# Side-chain replacements in an antibody Fv against a Desulfovibrionaceae protein

The target, a dinitrogenase iron-molybdenum cofactor biosynthesis domain-containing protein: MKKALVTLDLDHVASRFDLTAEVWIGQVGPDSSPKGKTLVLSSASADELCKLILTEKAEIVVTGAIEYKFYDYLEWKGVTVYDSVVGHLDAVVEALDAETLTQGDILDFEAKAL

The starting Fv, numbered sequentially along each chain: VH: QVQLKQSDAELVKPGASVKISCKASGYINTKGSMHWVKQKPEQGLDWIGYIKYHIGKTKYNEKFKDKVTLTADKSSSTASMHLNSLTSEDSAVYFCKRLHKGLEYWGQGTTLTVSS VL: DILMTQSHKFMSTSVGDRVSITCKASQDIDFFLAWYQQKPGRSPKVLIYSADERYTGVPDRFTGSGSGTDFTLTISNVQSEDLTDYFCQQHYSGTLTFGVGTKLELK

Predicted starting complex, target first:
Amino acid sequence: MKKALVTLDLDHVASRFDLTAEVWIGQVGPDSSPKGKTLVLSSASADELCKLILTEKAEIVVTGAIEYKFYDYLEWKGVTVYDSVVGHLDAVVEALDAETLTQGDILDFEAKAL
Amino acid sequence: QVQLKQSDAELVKPGASVKISCKASGYINTKGSMHWVKQKPEQGLDWIGYIKYHIGKTKYNEKFKDKVTLTADKSSSTASMHLNSLTSEDSAVYFCKRLHKGLEYWGQGTTLTVSS
Amino acid sequence: DILMTQSHKFMSTSVGDRVSITCKASQDIDFFLAWYQQKPGRSPKVLIYSADERYTGVPDRFTGSGSGTDFTLTISNVQSEDLTDYFCQQHYSGTLTFGVGTKLELK
């Protein structure tokens, strides 16, 4: 199991890392029963989000667009960043559990709750 | 064990084109970016650009965008740099490099000599 | 583009000394700076990333410091194998840039 953090805009991956005010944090992997929680951030701050990612010891981050400096910083810290991801949280978690999510792929992530 | 192996040194004529390759062994994942760097003797390092394997997205240093084309083949874990219209100013050692899970890897370098 | 300036192309020192190599950025790059070592005929090797974070396996005699525009690589107790080239590189912008390098030589 690995701890993942997914940036959120409502129930979808946030389009911008630096404008994220809400995240999902949970365990993912082929042998995991996904259990996660949503955290609301006090403000949209890429610096504070990076601190949260490291404090929570997330090994995986999923987001939309991210500035190079924050992408590179997290990668140096050993965090795997899946950037430029578009989709519903449920589809992303499913892809993380199946280990099929890749950076920059626009996969057909379908909303689970219509 | 991740290792980046670059293609052998090249001696080419002015006006020709060349392809320099960088193959990752022990790395089959299509994630991440491969960066390319130029080093001339007695000069610093110049960043050429990068390519993201998974989407083929590239970014070029403006000074190289008309000289260089970056490609990647996910199935062989090989990134390639194509240089066109070679001149003596292109004679240099070229490196590929990659950051993966907090570790940085560099290829051994490929020496390109452009001489008539 | 962010210009990285290493004001000294050459610096002389002796084994056992302490030496500081400087790097200045043309704009505020916060802490997003790396230091590289390169021995003749070899690929660069990262020593420091994020201004002061020592890369794994790098001896503790190598120390990075600074933020904003002014950065320093300090080598305490210089060893003979340290008499080689050092480059700074910013990783603030997606258009990466390097300093021209500083060669550390025996006095």

The site centered on a target helix bearing Tyr68, Lys69, Asp72, Glu75 and Trp76, and continued along a strand through Tyr82 to loops containing Asp83 and Gln103. All structures and binding changes were computed, and none was confirmed by measurement. Each trial modified the working design, the best Fv so far.

## Trial 1: Heavy-chain Lys31Thr

Lys31, in CDR-H1, lay against target Tyr82. The Lys31Thr variant was predicted to engage the target more strongly than the starting Fv, and became the working design. Threonine touched target Thr80, Tyr82 and Gln103, while heavy-chain Thr30 gained a backbone-to-backbone hydrogen bond with Gln103. The shorter side chain probably let the loop settle closer.

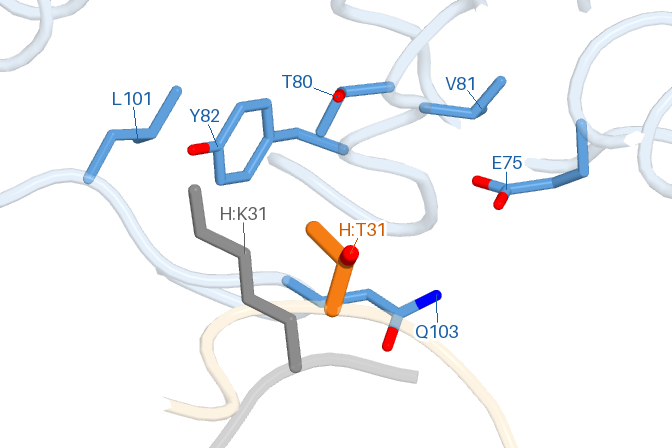
Heavy-chain Lys31Thr near target Thr80, Tyr82 and Gln103, with the old side chain gray, the new one orange and target residues blue. Throughout, dashed lines are the polar contacts of just the one model drawn; only those that persist from model to model count as bonds in the text.

## Trial 2: Heavy-chain Ser33Ile/light-chain His91Ser

Ser33, in CDR-H1, grazed target Tyr71, while His91, in CDR-L3, packed against and hydrogen-bonded to target Asp72. Modeling suggested that the binder lost much of its affinity, and the pair was dropped. The Fv docked differently, with Ile33 on target Asp97 and Ser91 brushing Met1 and Gln27. Losing the histidine's bond may have contributed, but neither replacement could be blamed alone.

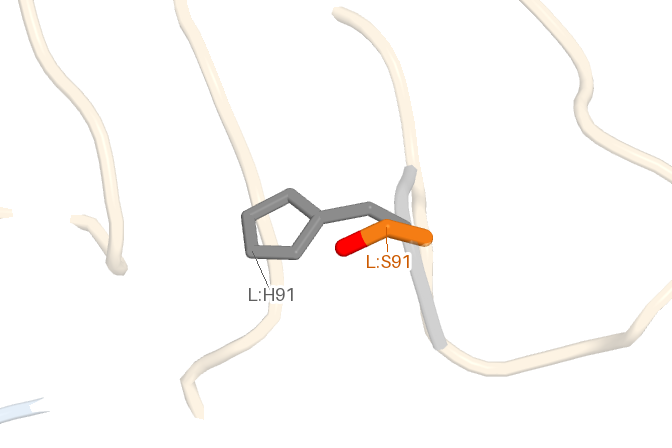
Light-chain His91Ser, with the old binder laid onto the new pose and no target residue close enough to draw.

## Trial 3: Heavy-chain Ser33Ile/Glu104Leu

Ser33Ile again replaced the serine beside target Tyr71, now with a change to CDR-H3 Glu104, which rested on target Trp76. The predicted result was an improvement in binding, and both replacements entered the working design. Ile33 packed against target Tyr68 and Tyr71, and Leu104 stayed on Trp76. Both plausibly gave aromatic rings a more hydrophobic partner, although their contributions were not separated.

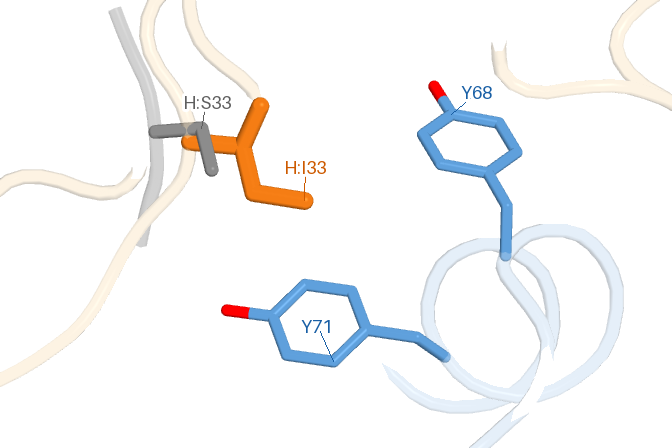
Heavy-chain Ser33Ile beside target Tyr68 and Tyr71.

## Trial 4: Light-chain His91Ser/Tyr92Asp

These CDR-L3 neighbors donated or accepted hydrogen bonds at the helix, His91 with target Asp72 and Tyr92 with Lys69. The variant was predicted to bind about as strongly as the working design and was not kept.

Ser91 made only glancing contact, but Asp92 formed a salt bridge with Lys69. Heavy-chain Tyr50 reached target Tyr68, while heavy-chain His54 left Thr102 and light-chain Phe32 left Tyr73. The new charge pair may have offset the losses.

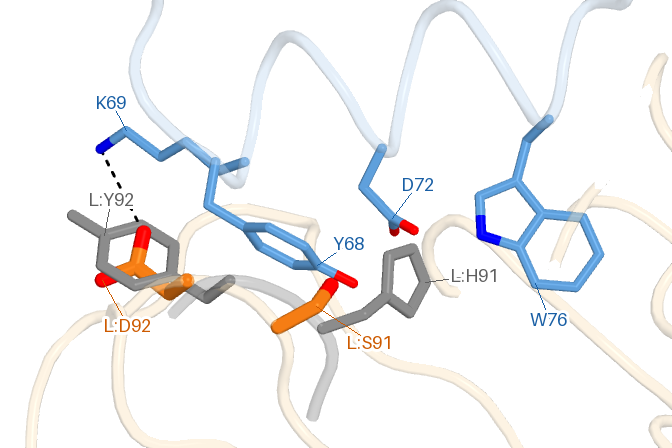
Light-chain His91Ser/Tyr92Asp near target Tyr68, Lys69, Asp72 and Trp76.

## Trial 5: Heavy-chain Ile28Thr/His54Glu

Ile28, in CDR-H1, had no consistent target contact, and His54, in CDR-H2, lay on target Thr102. Modeling suggested that the binder roughly retained its affinity, so the working design stood. Thr28 remained uninvolved. Glu54 kept the Thr102 contact and hydrogen-bonded to the Gln103 backbone, but heavy-chain Thr30 lost its hold on both residues. One attachment seemed to have been traded for another.

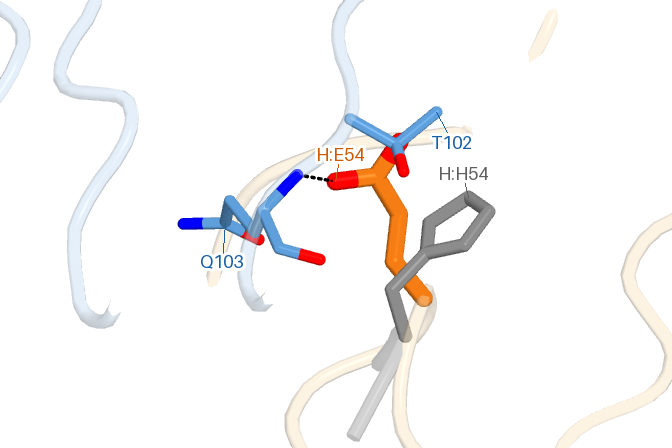
Heavy-chain His54Glu beside target Thr102 and Gln103.

## Trial 6: Heavy-chain Tyr53Arg/Leu99Gln

Tyr53, in CDR-H2, skimmed target Gln103, while Leu99, in CDR-H3, packed against target Glu75 and Trp76. The computed result was a loss of binding, and the pair was discarded. Arg53 found no stable partner, and Gln99 kept only Trp76. A polar amide may have suited this spot less well than leucine, though the arginine could also have contributed.

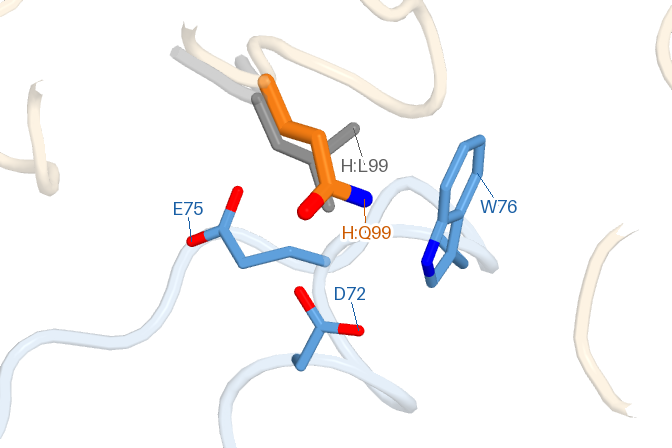
Heavy-chain Leu99Gln near target Asp72, Glu75 and Trp76.

## Trial 7: Heavy-chain Leu99Asn

The leucine against target Glu75 and Trp76 was next replaced alone. The Leu99Asn variant was predicted to engage the target less strongly than the working design, so leucine stayed. Asn99 kept only Glu75, and heavy-chain Thr31 slipped off target Gln103. Neither amide tried here bridged both helix residues, suggesting that leucine's branched, nonpolar shape mattered.

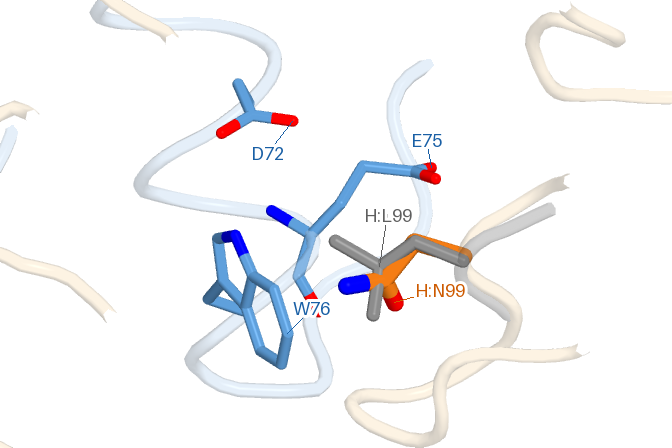
Heavy-chain Leu99Asn near target Asp72, Glu75 and Trp76.

## Trial 8: Light-chain Gly94Met

Gly94, in CDR-L3, made marginal contact with target Tyr68. Modeling suggested that the binder lost affinity upon Gly94Met, and glycine was kept. Methionine did pack against Tyr68, and heavy-chain Lys52 reached target Gln103, so the contacts did not explain the loss. Perhaps the loop needed glycine's backbone freedom.

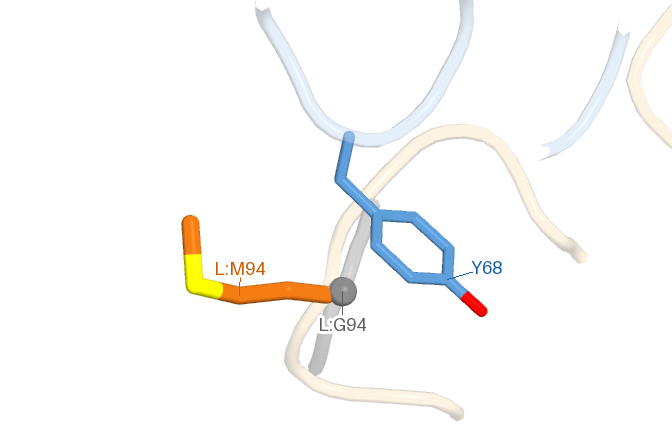
Light-chain Gly94Met beside target Tyr68.

## Trial 9: Heavy-chain Leu104Phe/light-chain Phe32Leu

Leu104 rested on target Trp76, and Phe32, in CDR-L1, spanned target Lys69 and Tyr73. Exchanging their side-chain types was predicted to weaken binding, and neither change was adopted. Phe104 still met Trp76, whereas Leu32 held only Lys69. The missing ring contact with Tyr73 was a possible cause, but a poorer fit of phenylalanine at 104 could not be excluded.

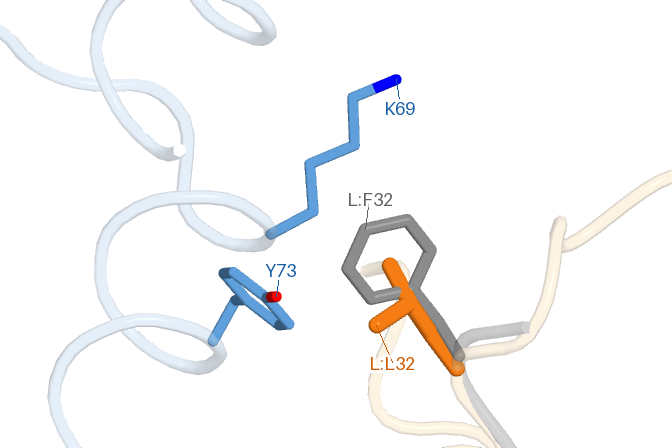
Light-chain Phe32Leu near target Lys69 and Tyr73.

## Trial 10: Light-chain Tyr55Phe/Tyr92Arg

Tyr55, in CDR-L2, packed against target Trp76, and Tyr92 hydrogen-bonded to target Lys69. The variant was predicted to bind far less strongly than the working design and was set aside. It could not be placed reliably on the target, leaving no contacts to interpret. Arginine might have repelled Lys69, but removing the Tyr55 hydroxyl could also have mattered.

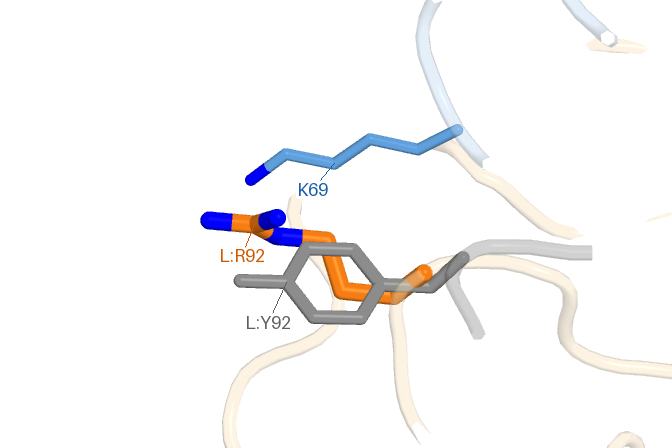
Light-chain Tyr92Arg near target Lys69, with the variant laid onto the earlier design's pose.

## Trial 11: Light-chain Tyr49Phe

The framework residue Tyr49 also lay against target Trp76. Modeling suggested that affinity was essentially retained, and the working design was unchanged. Phe49 preserved the packing, and heavy-chain Lys52 picked up target Gln103. The ring apparently did the work here, with little help from the hydroxyl.

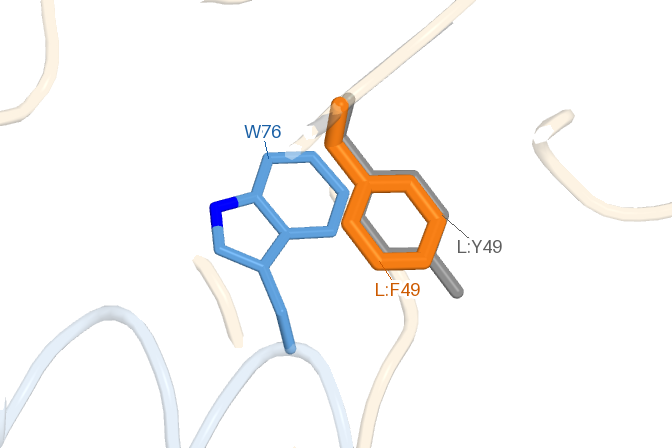
Light-chain Tyr49Phe beside target Trp76.

## Trial 12: Heavy-chain Ile33Leu/Gly102Leu

Ile33 packed against target Tyr68 and Tyr71, while Gly102, in CDR-H3, made a backbone-to-backbone hydrogen bond with target Glu75. The expected result was weaker binding, and the pair was not carried forward. Leu33 kept both tyrosines, but Leu102 lost the hydrogen bond and leaned on target Lys77 and Gly78. Added bulk probably displaced the backbone, although Ile33Leu was not tested separately.

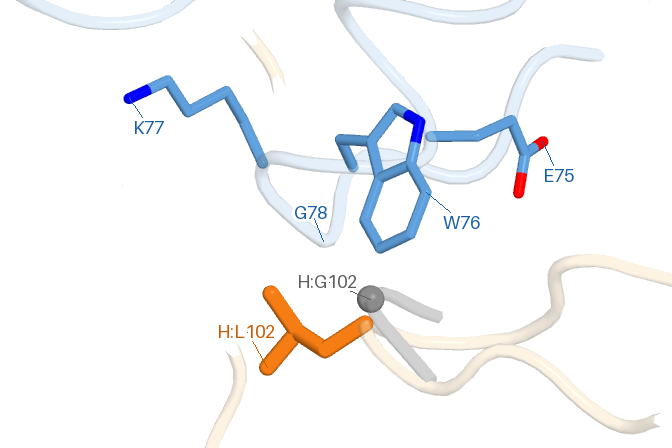
Heavy-chain Gly102Leu near target Glu75, Trp76, Lys77 and Gly78.

## Trial 13: Light-chain Tyr92Trp

Tyr92 both packed against and hydrogen-bonded to target Lys69. The Tyr92Trp variant was predicted to engage the target about as strongly as the working design, and tyrosine stayed. Tryptophan kept the packing without the hydrogen bond, its larger ring perhaps compensating. Like aspartate's charge, an aromatic face can complement a lysine.

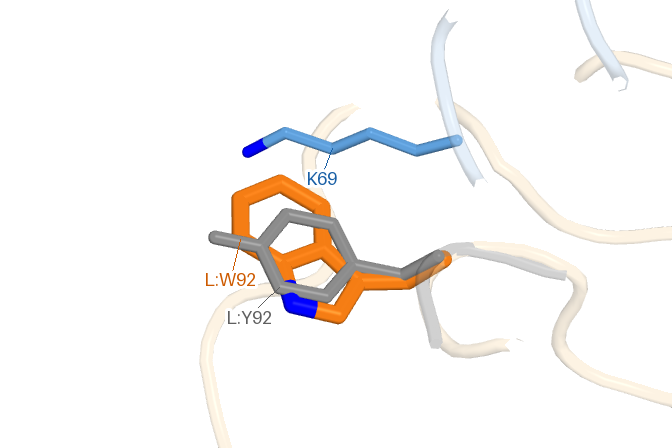
Light-chain Tyr92Trp beside target Lys69.

## Trial 14: Light-chain Tyr55Glu

Tyr55, part of the cluster around target Trp76, was now replaced alone. Modeling suggested a large loss of affinity, and the change was rejected. Glu55 had no lasting target contact, the pose shifted, and heavy-chain Thr30 lost target Thr102 and its backbone bond to Gln103. A carboxylate was probably a poor substitute for tyrosine in this largely hydrophobic cluster.

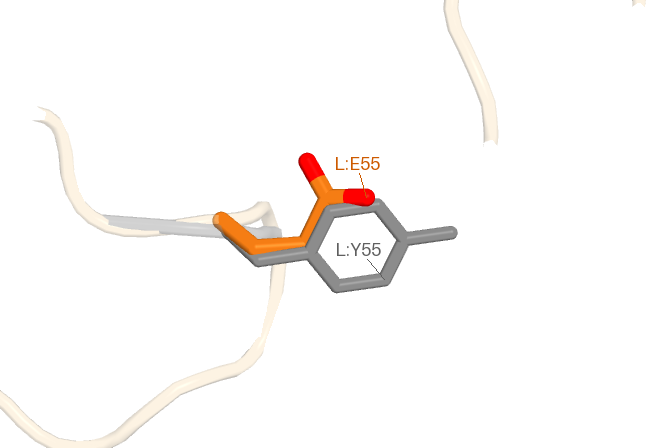
Light-chain Tyr55Glu, with the old binder laid onto the new pose and no target residue close enough to draw.

## Trial 15: Light-chain Leu96Phe

Leu96, in CDR-L3, sat against target Tyr68. The predicted result of Leu96Phe was a loss of binding, so leucine remained. Phe96 still touched Tyr68, now joined by heavy-chain Tyr50, but light-chain His91 lost its packing on target Asp72 and Tyr92 its hydrogen bond to Lys69. The larger ring likely disturbed its loop neighbors.

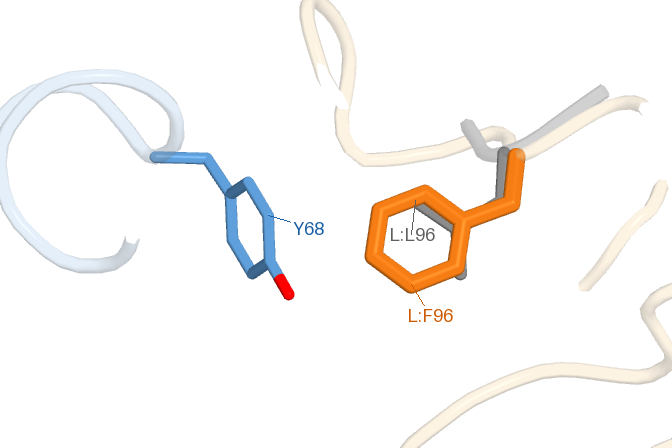
Light-chain Leu96Phe beside target Tyr68.

## The final design

The best design came from trial 3 and carried heavy-chain Lys31Thr/Ser33Ile/Glu104Leu. It was predicted to bind far more strongly than the starting Fv, with a confidently modeled interface.

Its sequence: VH: QVQLKQSDAELVKPGASVKISCKASGYINTTGIMHWVKQKPEQGLDWIGYIKYHIGKTKYNEKFKDKVTLTADKSSSTASMHLNSLTSEDSAVYFCKRLHKGLLYWGQGTTLTVSS VL: DILMTQSHKFMSTSVGDRVSITCKASQDIDFFLAWYQQKPGRSPKVLIYSADERYTGVPDRFTGSGSGTDFTLTISNVQSEDLTDYFCQQHYSGTLTFGVGTKLELK

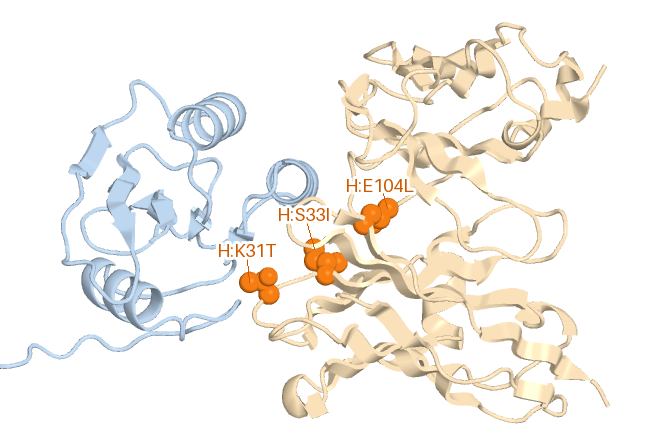
The final complex, with the target pale blue, the binder pale orange and side chains differing from the start as orange spheres.

## What this target wants from a binder

The predictions favored nonpolar and aromatic packing around target Trp76: leucines at heavy-chain 99 and 104, tyrosine at light-chain 55, and either tyrosine or phenylalanine at light-chain 49. Target Tyr68 was best served by medium-sized aliphatic residues, heavy-chain Ile33 and light-chain Leu96, while light-chain Phe32 covered Lys69 and Tyr73.

They also favored a compact threonine at heavy-chain 31, and glycines at heavy-chain 102 and light-chain 94. Opposite target Lys69, light-chain 92 accepted tyrosine, tryptophan or, alongside His91Ser, aspartate. The salt bridges from heavy-chain Lys52 to target Asp83 and light-chain Glu53 to target Lys77 persisted but were never tested.

The models argued against amides at heavy-chain 99, an acid at light-chain 55, extra bulk at light-chain 94 or 96 and, less certainly, a positive charge facing Lys69. Added contacts were not enough in themselves, and seemed to help most when the existing hydrogen bonds survived.